# Swapping side chains on a minibinder for a cohesin domain protein

The target is a cohesin domain-containing protein from Gemmatimonadota, and the sequence shown may be just one domain of it. Its binding site lies across several strands and the loops beside them.

Target sequence: MMHFAQRVPVLVALAVSLTGVGCRDAGNVVQALGQPVPKSVTPVTSVALSGSNAIVTLVLDLRGDVGKIGSFTGRLRFDPAAMTYVGEIGIDDGTLRVSNPGTGEIRVAGASASGINAAVLASFRFVATDTTALRRITFAIEELHELSHANLQPIVRSAAARPLK

Starting binder, 88 residues: MSELEKIREYARVLKGKVEELMRRRRRDREEDEEEFRKLKYVFRALRRVFRFVEDDGDEEERRAKREVEELLEEIEELLEELEEEMRR

Co-folded model of the target and the binder:
């Protein structure tokens, strides 16, 4: 008899672990055994590319004991000469999202009564005529709150462009 | 669906939840206070998202935006009333 209760929650965590940052993680693991991890939030992007079609997903990299995310506002910036915005990809997770695209930028806001998945704040589809432009995409958080309404902006760190995968 | 339509729908649902809490408020004080805090948070988050709606539409869109403003004002008044009742 197989028990299916344990089959699902691990995949997302394993994907993050496999990104190849192991040397620094080894040092941090040794220190973390005796010390709490300081809280921080780093806005980043995750890009899935198939030919010229790019799906850009907005992500919060959470460190430490950060509570559930309740709402955010932010900006995705991109090179409009090299990338054409197509549309927002619907995510059926109960989060209200509003996006306002402009030239070379998308302003986005989201809110949830039950919590927003930090791995998928929002997701957008582009056509990239020059895929090297994907390395110049930036994501910045302008407002961020826990479900408890606690303001997380003070622990938001500067976004860095993620390597293309 | 337009961004205003999504916000209007969410505002209607939120208003209903506040009204329901007002009808139930005497069953469990701790549970009611926790629900009230969640509804206040959701209201503030919705108002923040509504600020992202640009004021660049025709007369029909401006009317729809005013309808959402009225809904948000109603919700705020209900939350204030409920807060006063819970302090008594």
């Amino acid at each position: 008899m197989m028990h299916f209760a344990q089959r699902v929650p691990v995949l997302v965590a394993l994907a993050v672990s496999l990104t190849g940052v192991g040397c620094r993680d080894a040092g941090n693991v040794v220190q973390a055994l005796g010390q709490p991890v300081p809280k921080s939030v780093t806005p980043v992007t995750s890009v899935a590319l198939s030919g010229s079609n790019a799906i850009v997903t907005l992500v919060l990299d959470l460190r430490g004991d950060v509570g559930k995310i309740g709402s955010f506002t932010g900006r995705l910036r991109f090179d409009p000469a090299a990338m054409t915005y197509v549309g927002e990809i619907g995510i059926d997770d109960g989060t209200l999202r509003v996006s306002n695209p402009g030239t070379g930028e998308i302003r986005v806001a989201g809110a949830s009564a039950s919590g927003i998945n930090a791995a998928v704040l929002a997701s957008f589809r582009f056509v990239a005529t020059d895929t090297t432009a994907l390395r110049r995409i930036t994501f910045a958080i302008e407002e961020l709150h826990e479900l408890s309404h606690a303001n997380l902006q003070p622990i938001v760190r500067s976004a860095a462009a993620r390597p293309l995968k | 669906m337009s961004e205003l339509e999504k916000i209007r729908e969410y505002a209607r649902v939120l208003k209903g939840k506040v009204e329901e809490l007002m009808r139930r408020r005497r069953r469990d004080r701790e549970e009611d206070e926790e629900e009230f805090r969640k509804l206040k948070y959701v209201f503030r988050a919705l108002r923040r998202v509504f600020r992202f709606v640009e004021d660049d539409g025709d007369e029909e869109e401006r009317r729809a935006k005013r309808e959402v403003e009225e809904l948000l004002e109603e919700i705020e008044e209900l939350l204030e009333e409920l807060e006063e009742e819970m302090r008594r």

The binder's first two helices faced the site, with helix 1 against target Leu96 and Val98 and helix 2 reaching from target Ala109 to His149. Every structure and binding outcome here was computed, and nothing was measured. Each design was made from, and compared with, the best so far, called the parent.

## A45E

With A45E, predicted binding was essentially unchanged. Ala45 in helix 2 had only grazed target Ser71 and Ala111, whereas glutamate packed against both and hydrogen-bonded to Ser71. Binder Val49 meanwhile lost touch with target Ala109 and Gly110, perhaps offsetting the gain. The starting binder remained the parent.

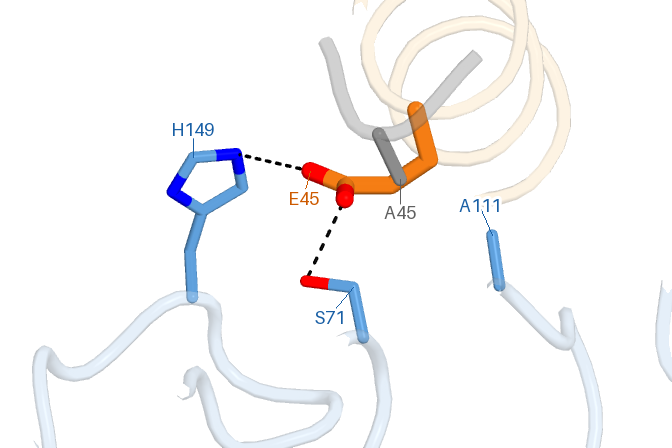
A45E beside target Ser71, Ala111 and His149, with the old side chain gray, the new one orange and target residues blue. Dashes in these pictures mark polar contacts in a single prediction; the text counts only contacts that most of the models share.

## R51E + F52T

R51E + F52T reduced predicted binding and was dropped. In helix 2, Arg51 had brushed target Glu143, while Phe52 lay on target Thr73, Arg107, Val108 and Ala109. The design had no reliable modelled position. Losing the ring or bringing two acids together could each be responsible.

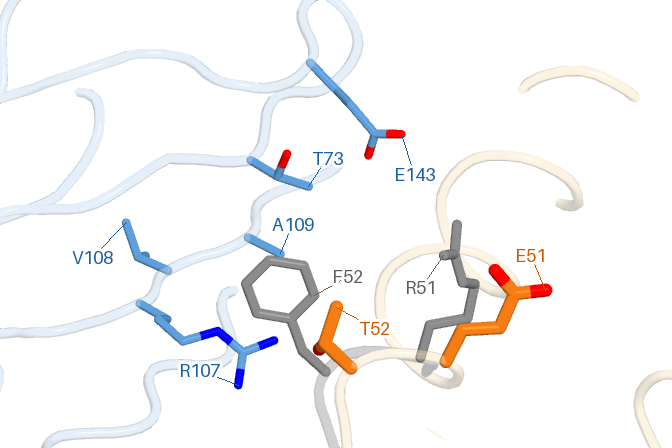
R51E + F52T overlaid on the parent's pose, with target Thr73, Arg107, Ala109 and Glu143.

## V49T

Predicted binding was weaker after V49T, so it was discarded. Val49 in helix 2 had covered a nonpolar patch of target Leu96, Val98 and Ala109 through Ala111. The new complex was too uncertain to read, but threonine is nearly valine's size, which suggests its hydroxyl was the problem.

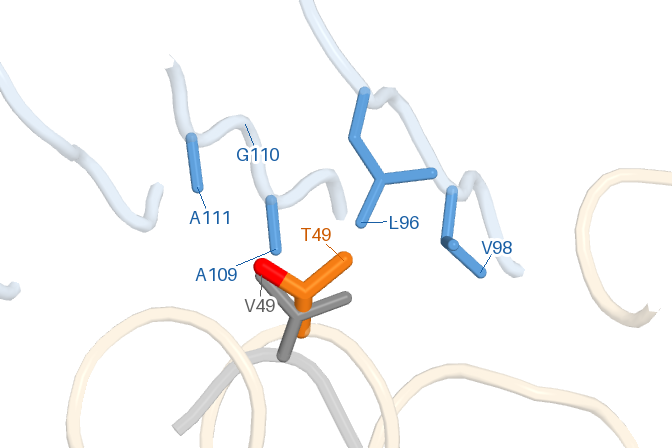
V49T among target Leu96, Val98, Ala109 and Ala111.

## R48G + E54D

R48G + E54D gave weaker predicted binding, and the parent stayed. Arg48 in helix 2 had hydrogen-bonded to target Ser71 and formed a salt bridge with target Glu143, while the binder's loop residue Glu54 touched target Asn100. No dependable placement emerged. Glycine can make neither of arginine's bonds, though the shorter acid may also have contributed.

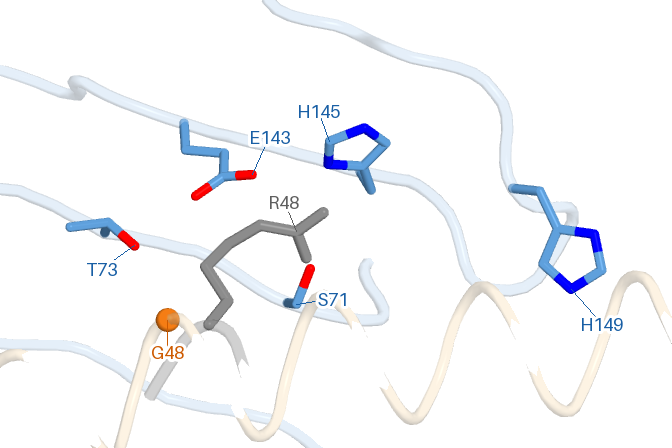
R48G near target Ser71, Glu143 and His145.

## R48W + R51W

R48W + R51W reduced predicted binding and was set aside. Both helix 2 arginines had been near target Glu143, and two bulky, neutral rings plausibly suited that acidic spot poorly. The docking was too uncertain to confirm this.

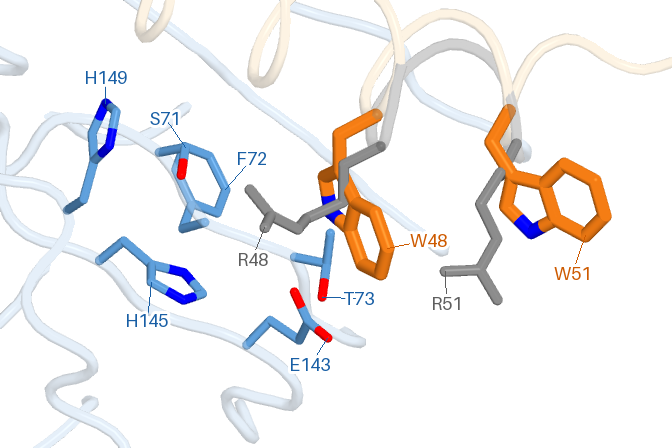
R48W + R51W near target Ser71, Thr73 and Glu143.

## Y10F + R48K

Y10F + R48K improved predicted binding and became the parent. In helix 1, Phe10 packed on target Leu96 just as tyrosine had. Lys48 kept the hydrogen bond to target Ser71, added one to His145, and lay against Thr73 and Glu143, though without arginine's salt bridge in this model. The contacts changed more at position 48, but neither swap was tested alone.

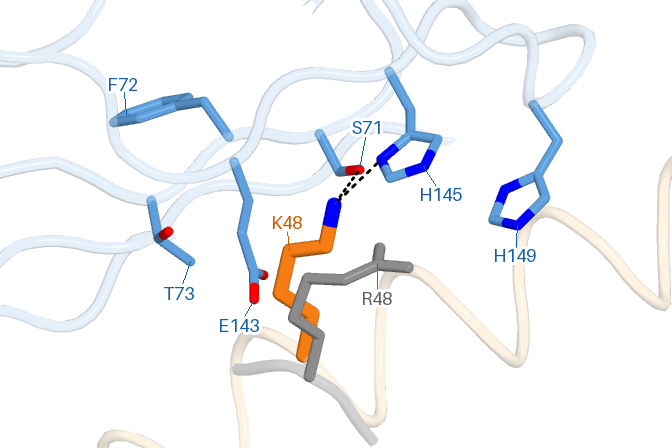
R48K with target Ser71, Thr73, Glu143 and His145.

## Y41N + V49A

Predicted binding was stronger with Y41N + V49A, and both helix 2 swaps were carried forward. Tyr41 had rested on target Ser148 and His149; asparagine kept the His149 contact and hydrogen-bonded to the Leu147 backbone. Ala49 retained only target Val98 from valine's patch.

In helix 1, Lys6 gained a salt bridge to target Glu88 and a hydrogen bond to the Arg97 backbone, and Glu3 bonded to target Ser99. The smaller side chains may have let the binder settle differently.

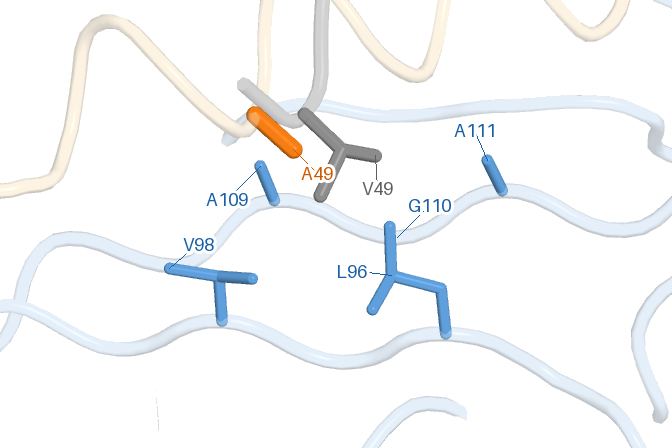
V49A facing target Leu96, Val98 and Ala109.

## E3D + F10L

E3D + F10L left predicted binding much weaker and was not kept. In helix 1, Glu3 had hydrogen-bonded to target Ser99 despite sitting near the like-charged Glu88, and Phe10 had covered target Leu96 and Ala111. The design could not be placed reliably. Aspartate keeps the charge with less reach, and leucine offers less surface, so either might have hurt.

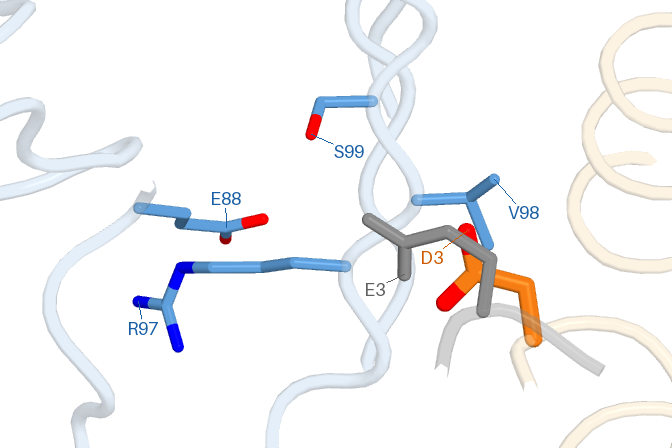
E3D near target Glu88, Val98 and Ser99.

## I7E + F52Y

I7E + F52Y sharply reduced predicted binding, leaving the parent in place. Ile7 in helix 1 had packed on target Val98, an awkward neighbour for a charge. Tyrosine added a hydroxyl to binder Phe52, which had lain on target Thr73 and Arg107 through Ala109. Without a trustworthy structure, the two effects could not be separated.

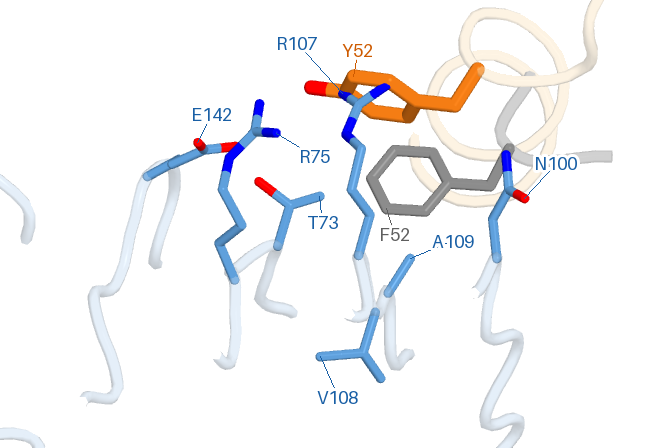
F52Y overlaid on the parent's pose, with target Thr73, Asn100, Arg107 and Ala109.

## K6E + F52I

Predicted binding was far weaker for K6E + F52I, which was dropped. Binder Lys6 had paired with target Glu88, so reversing its charge probably turned attraction into repulsion. Isoleucine at binder position 52 also lacked the flat ring that had covered the target strands. The binder's position was left unresolved.

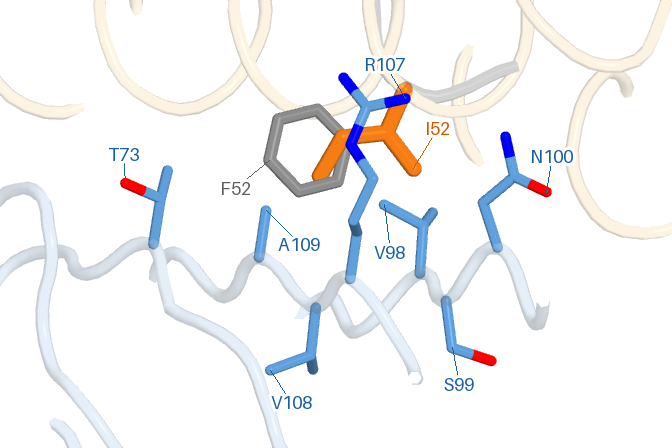
F52I near target Thr73, Arg107, Val108 and Ala109.

## A49D + E54D

A49D + E54D greatly reduced predicted binding and was discarded. Binder Ala49 had touched target Val98, and binder Glu54 had hydrogen-bonded to target Asn100. No convincing complex was modelled. A charge on the nonpolar patch would fit the earlier threonine result, but E54D remained a suspect too.

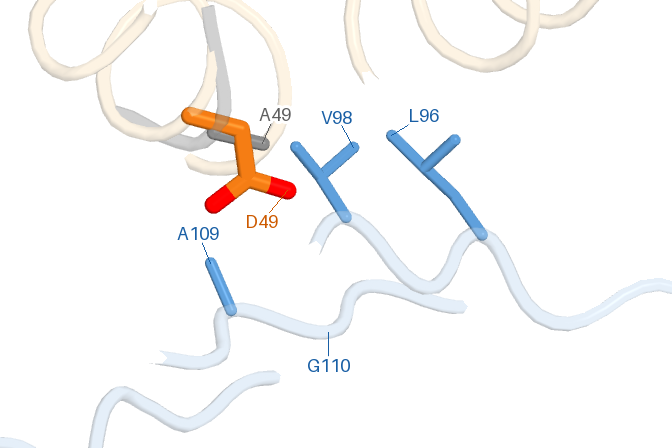
A49D overlaid on the parent's pose, with target Leu96, Val98 and Ala109.

## F10Y + K48R

Restoring two original residues with F10Y + K48R made predicted binding much weaker, so the parent stayed. Binder Tyr10 still packed on target Leu96 and traded packing on Ala111 for a hydrogen bond to its backbone. Binder Arg48 kept the salt bridge that lysine had by now formed with target Glu143, and also touched Thr73. These contacts did not explain so large a loss.

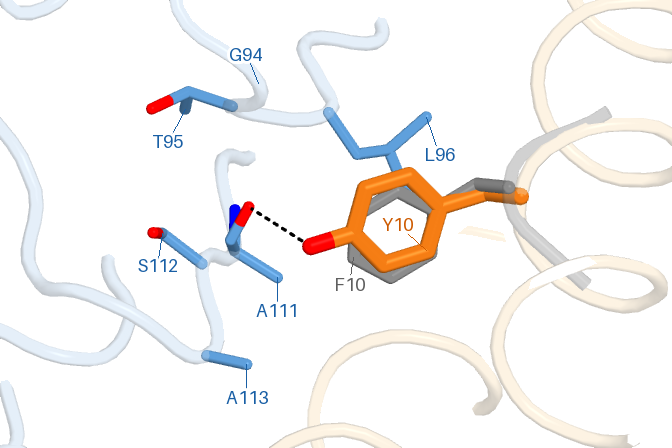
F10Y beside target Leu96, Ala111 and Ser112.

## K38I

K38I improved predicted binding and gave a new parent. Lys38 in helix 2 had hardly reached target Ala113, while isoleucine packed against it. This swap came alone, so the gain belonged to it, probably because a compact hydrophobic side chain suited the loop's methyl group better than a flexible, charged one.

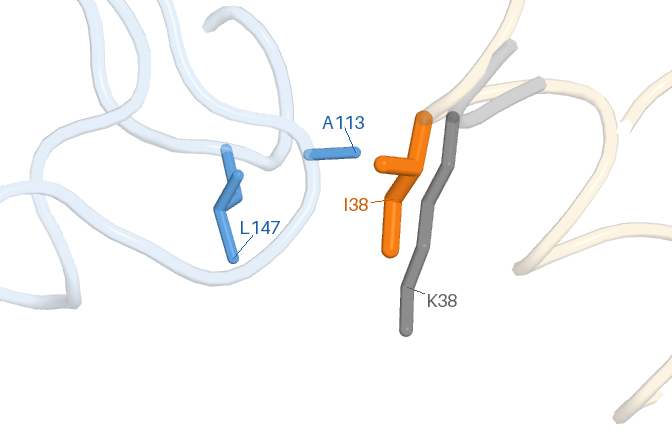
K38I with target Ala113 and Leu147.

## V42L

V42L reduced predicted binding and was not retained. Leucine at this helix 2 position touched target Ser112 and Ala113, as valine had. Binder Ile38 gained contact with target Leu147, but binder Asn41 lost its hydrogen bond to that residue's backbone. The extra bulk may have nudged the helix.

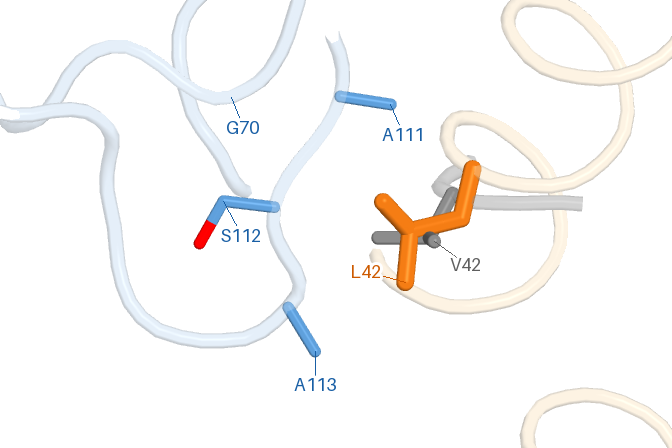
V42L against target Ala111, Ser112 and Ala113.

## N41G + V53A

With N41G + V53A, predicted binding was weaker, and the parent was kept. Binder Gly41 lost asparagine's bond to the target Leu147 backbone and only skimmed His149. The binder's loop residue 53 grazed target Val98 before and after. That made glycine the likelier cause, especially as it also tends to destabilize helices.

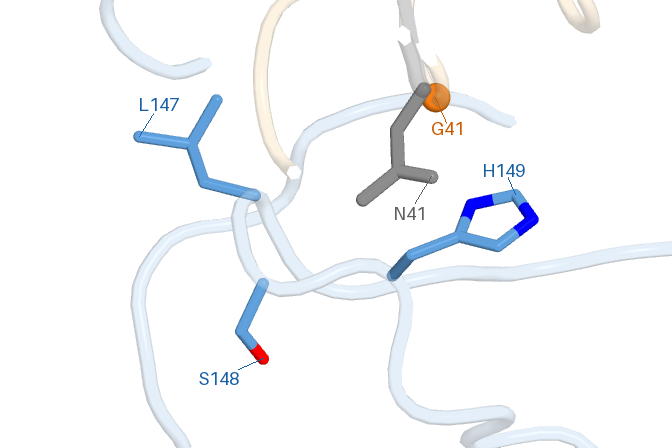
N41G beside target Leu147, Ser148 and His149.

## I38D + R44G

I38D + R44G led to far weaker predicted binding and was dropped. In helix 2, Asp38 gave up the packing on target Ala113 and merely brushed Leu147 and Ser148. Gly44 lost arginine's faint contact with target His149. The lost hydrophobic packing fitted the K38I result, although a loosened helix could have added to the damage.

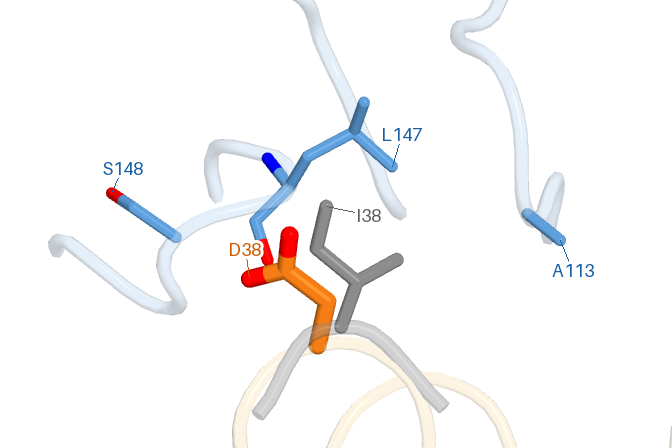
I38D near target Ala113, Leu147 and Ser148.

## E3N + K17D

Predicted binding improved with E3N + K17D, and both helix 1 swaps were kept. Asn3 removed the like-charge pairing with target Glu88, kept contact with Val98 and the Ser99 backbone, and exchanged a hydrogen bond to the Ser99 side chain for one to Asn100. Binder Phe52 shifted off target Thr73 toward Val98 through Asn100, and binder Asn41 lost its bond to target Leu147. Position 17 made no lasting contact either way, so E3N was the likelier contributor, though it was not isolated.

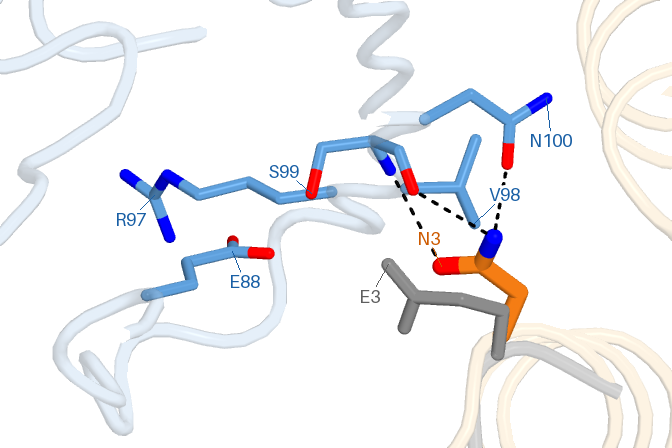
E3N with target Glu88, Val98, Ser99 and Asn100.

## The resulting binder

The best design carried E3N + Y10F + K17D + K38I + Y41N + R48K + V49A. Its predicted binding was far stronger than the starting binder's, and its interface was modelled with confidence.

Final sequence: MSNLEKIREFARVLKGDVEELMRRRRRDREEDEEEFRILKNVFRALRKAFRFVEDDGDEEERRAKREVEELLEEIEELLEELEEEMRR

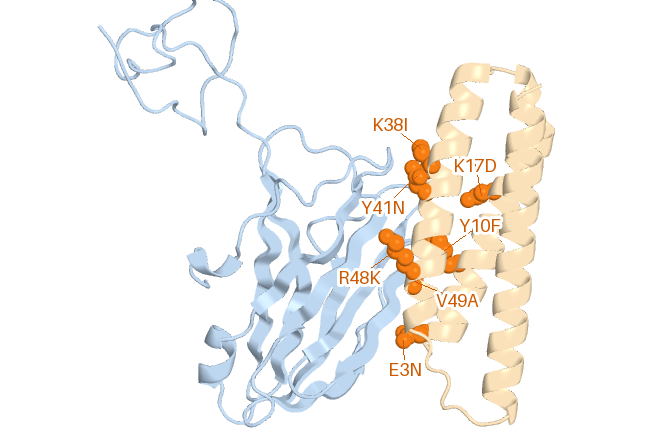
The whole final complex, with the target pale blue, the binder pale orange and side chains that differ from the start as orange spheres.

## What this target wants

The predictions favored nonpolar side chains over the target's nonpolar surfaces. On the binder, that meant Ile7 on target Val98, Phe10 on target Leu96, Ala111 and Ser112, Ile38 and Val42 on the target's Ala113 loop, and Phe52 across target Val98 through Asn100 and Arg107 through Ala109. Binder position 49 suited a small nonpolar residue.

Around that packing, they favored lysines at binder positions 6 and 48, paired with target Glu88 and Glu143. Neutral hydrogen bonders served at the edges, with binder Asn3 reaching target Ser99 and Asn100, and binder Asn41 finally bonding to target His149.

The clearest things to avoid, from single swaps, were threonine at binder position 49 and leucine at 42. Paired swaps argued less directly against acids near the target's glutamates or nonpolar patches, glycines in helix 2, and any of the tested replacements for binder Phe52.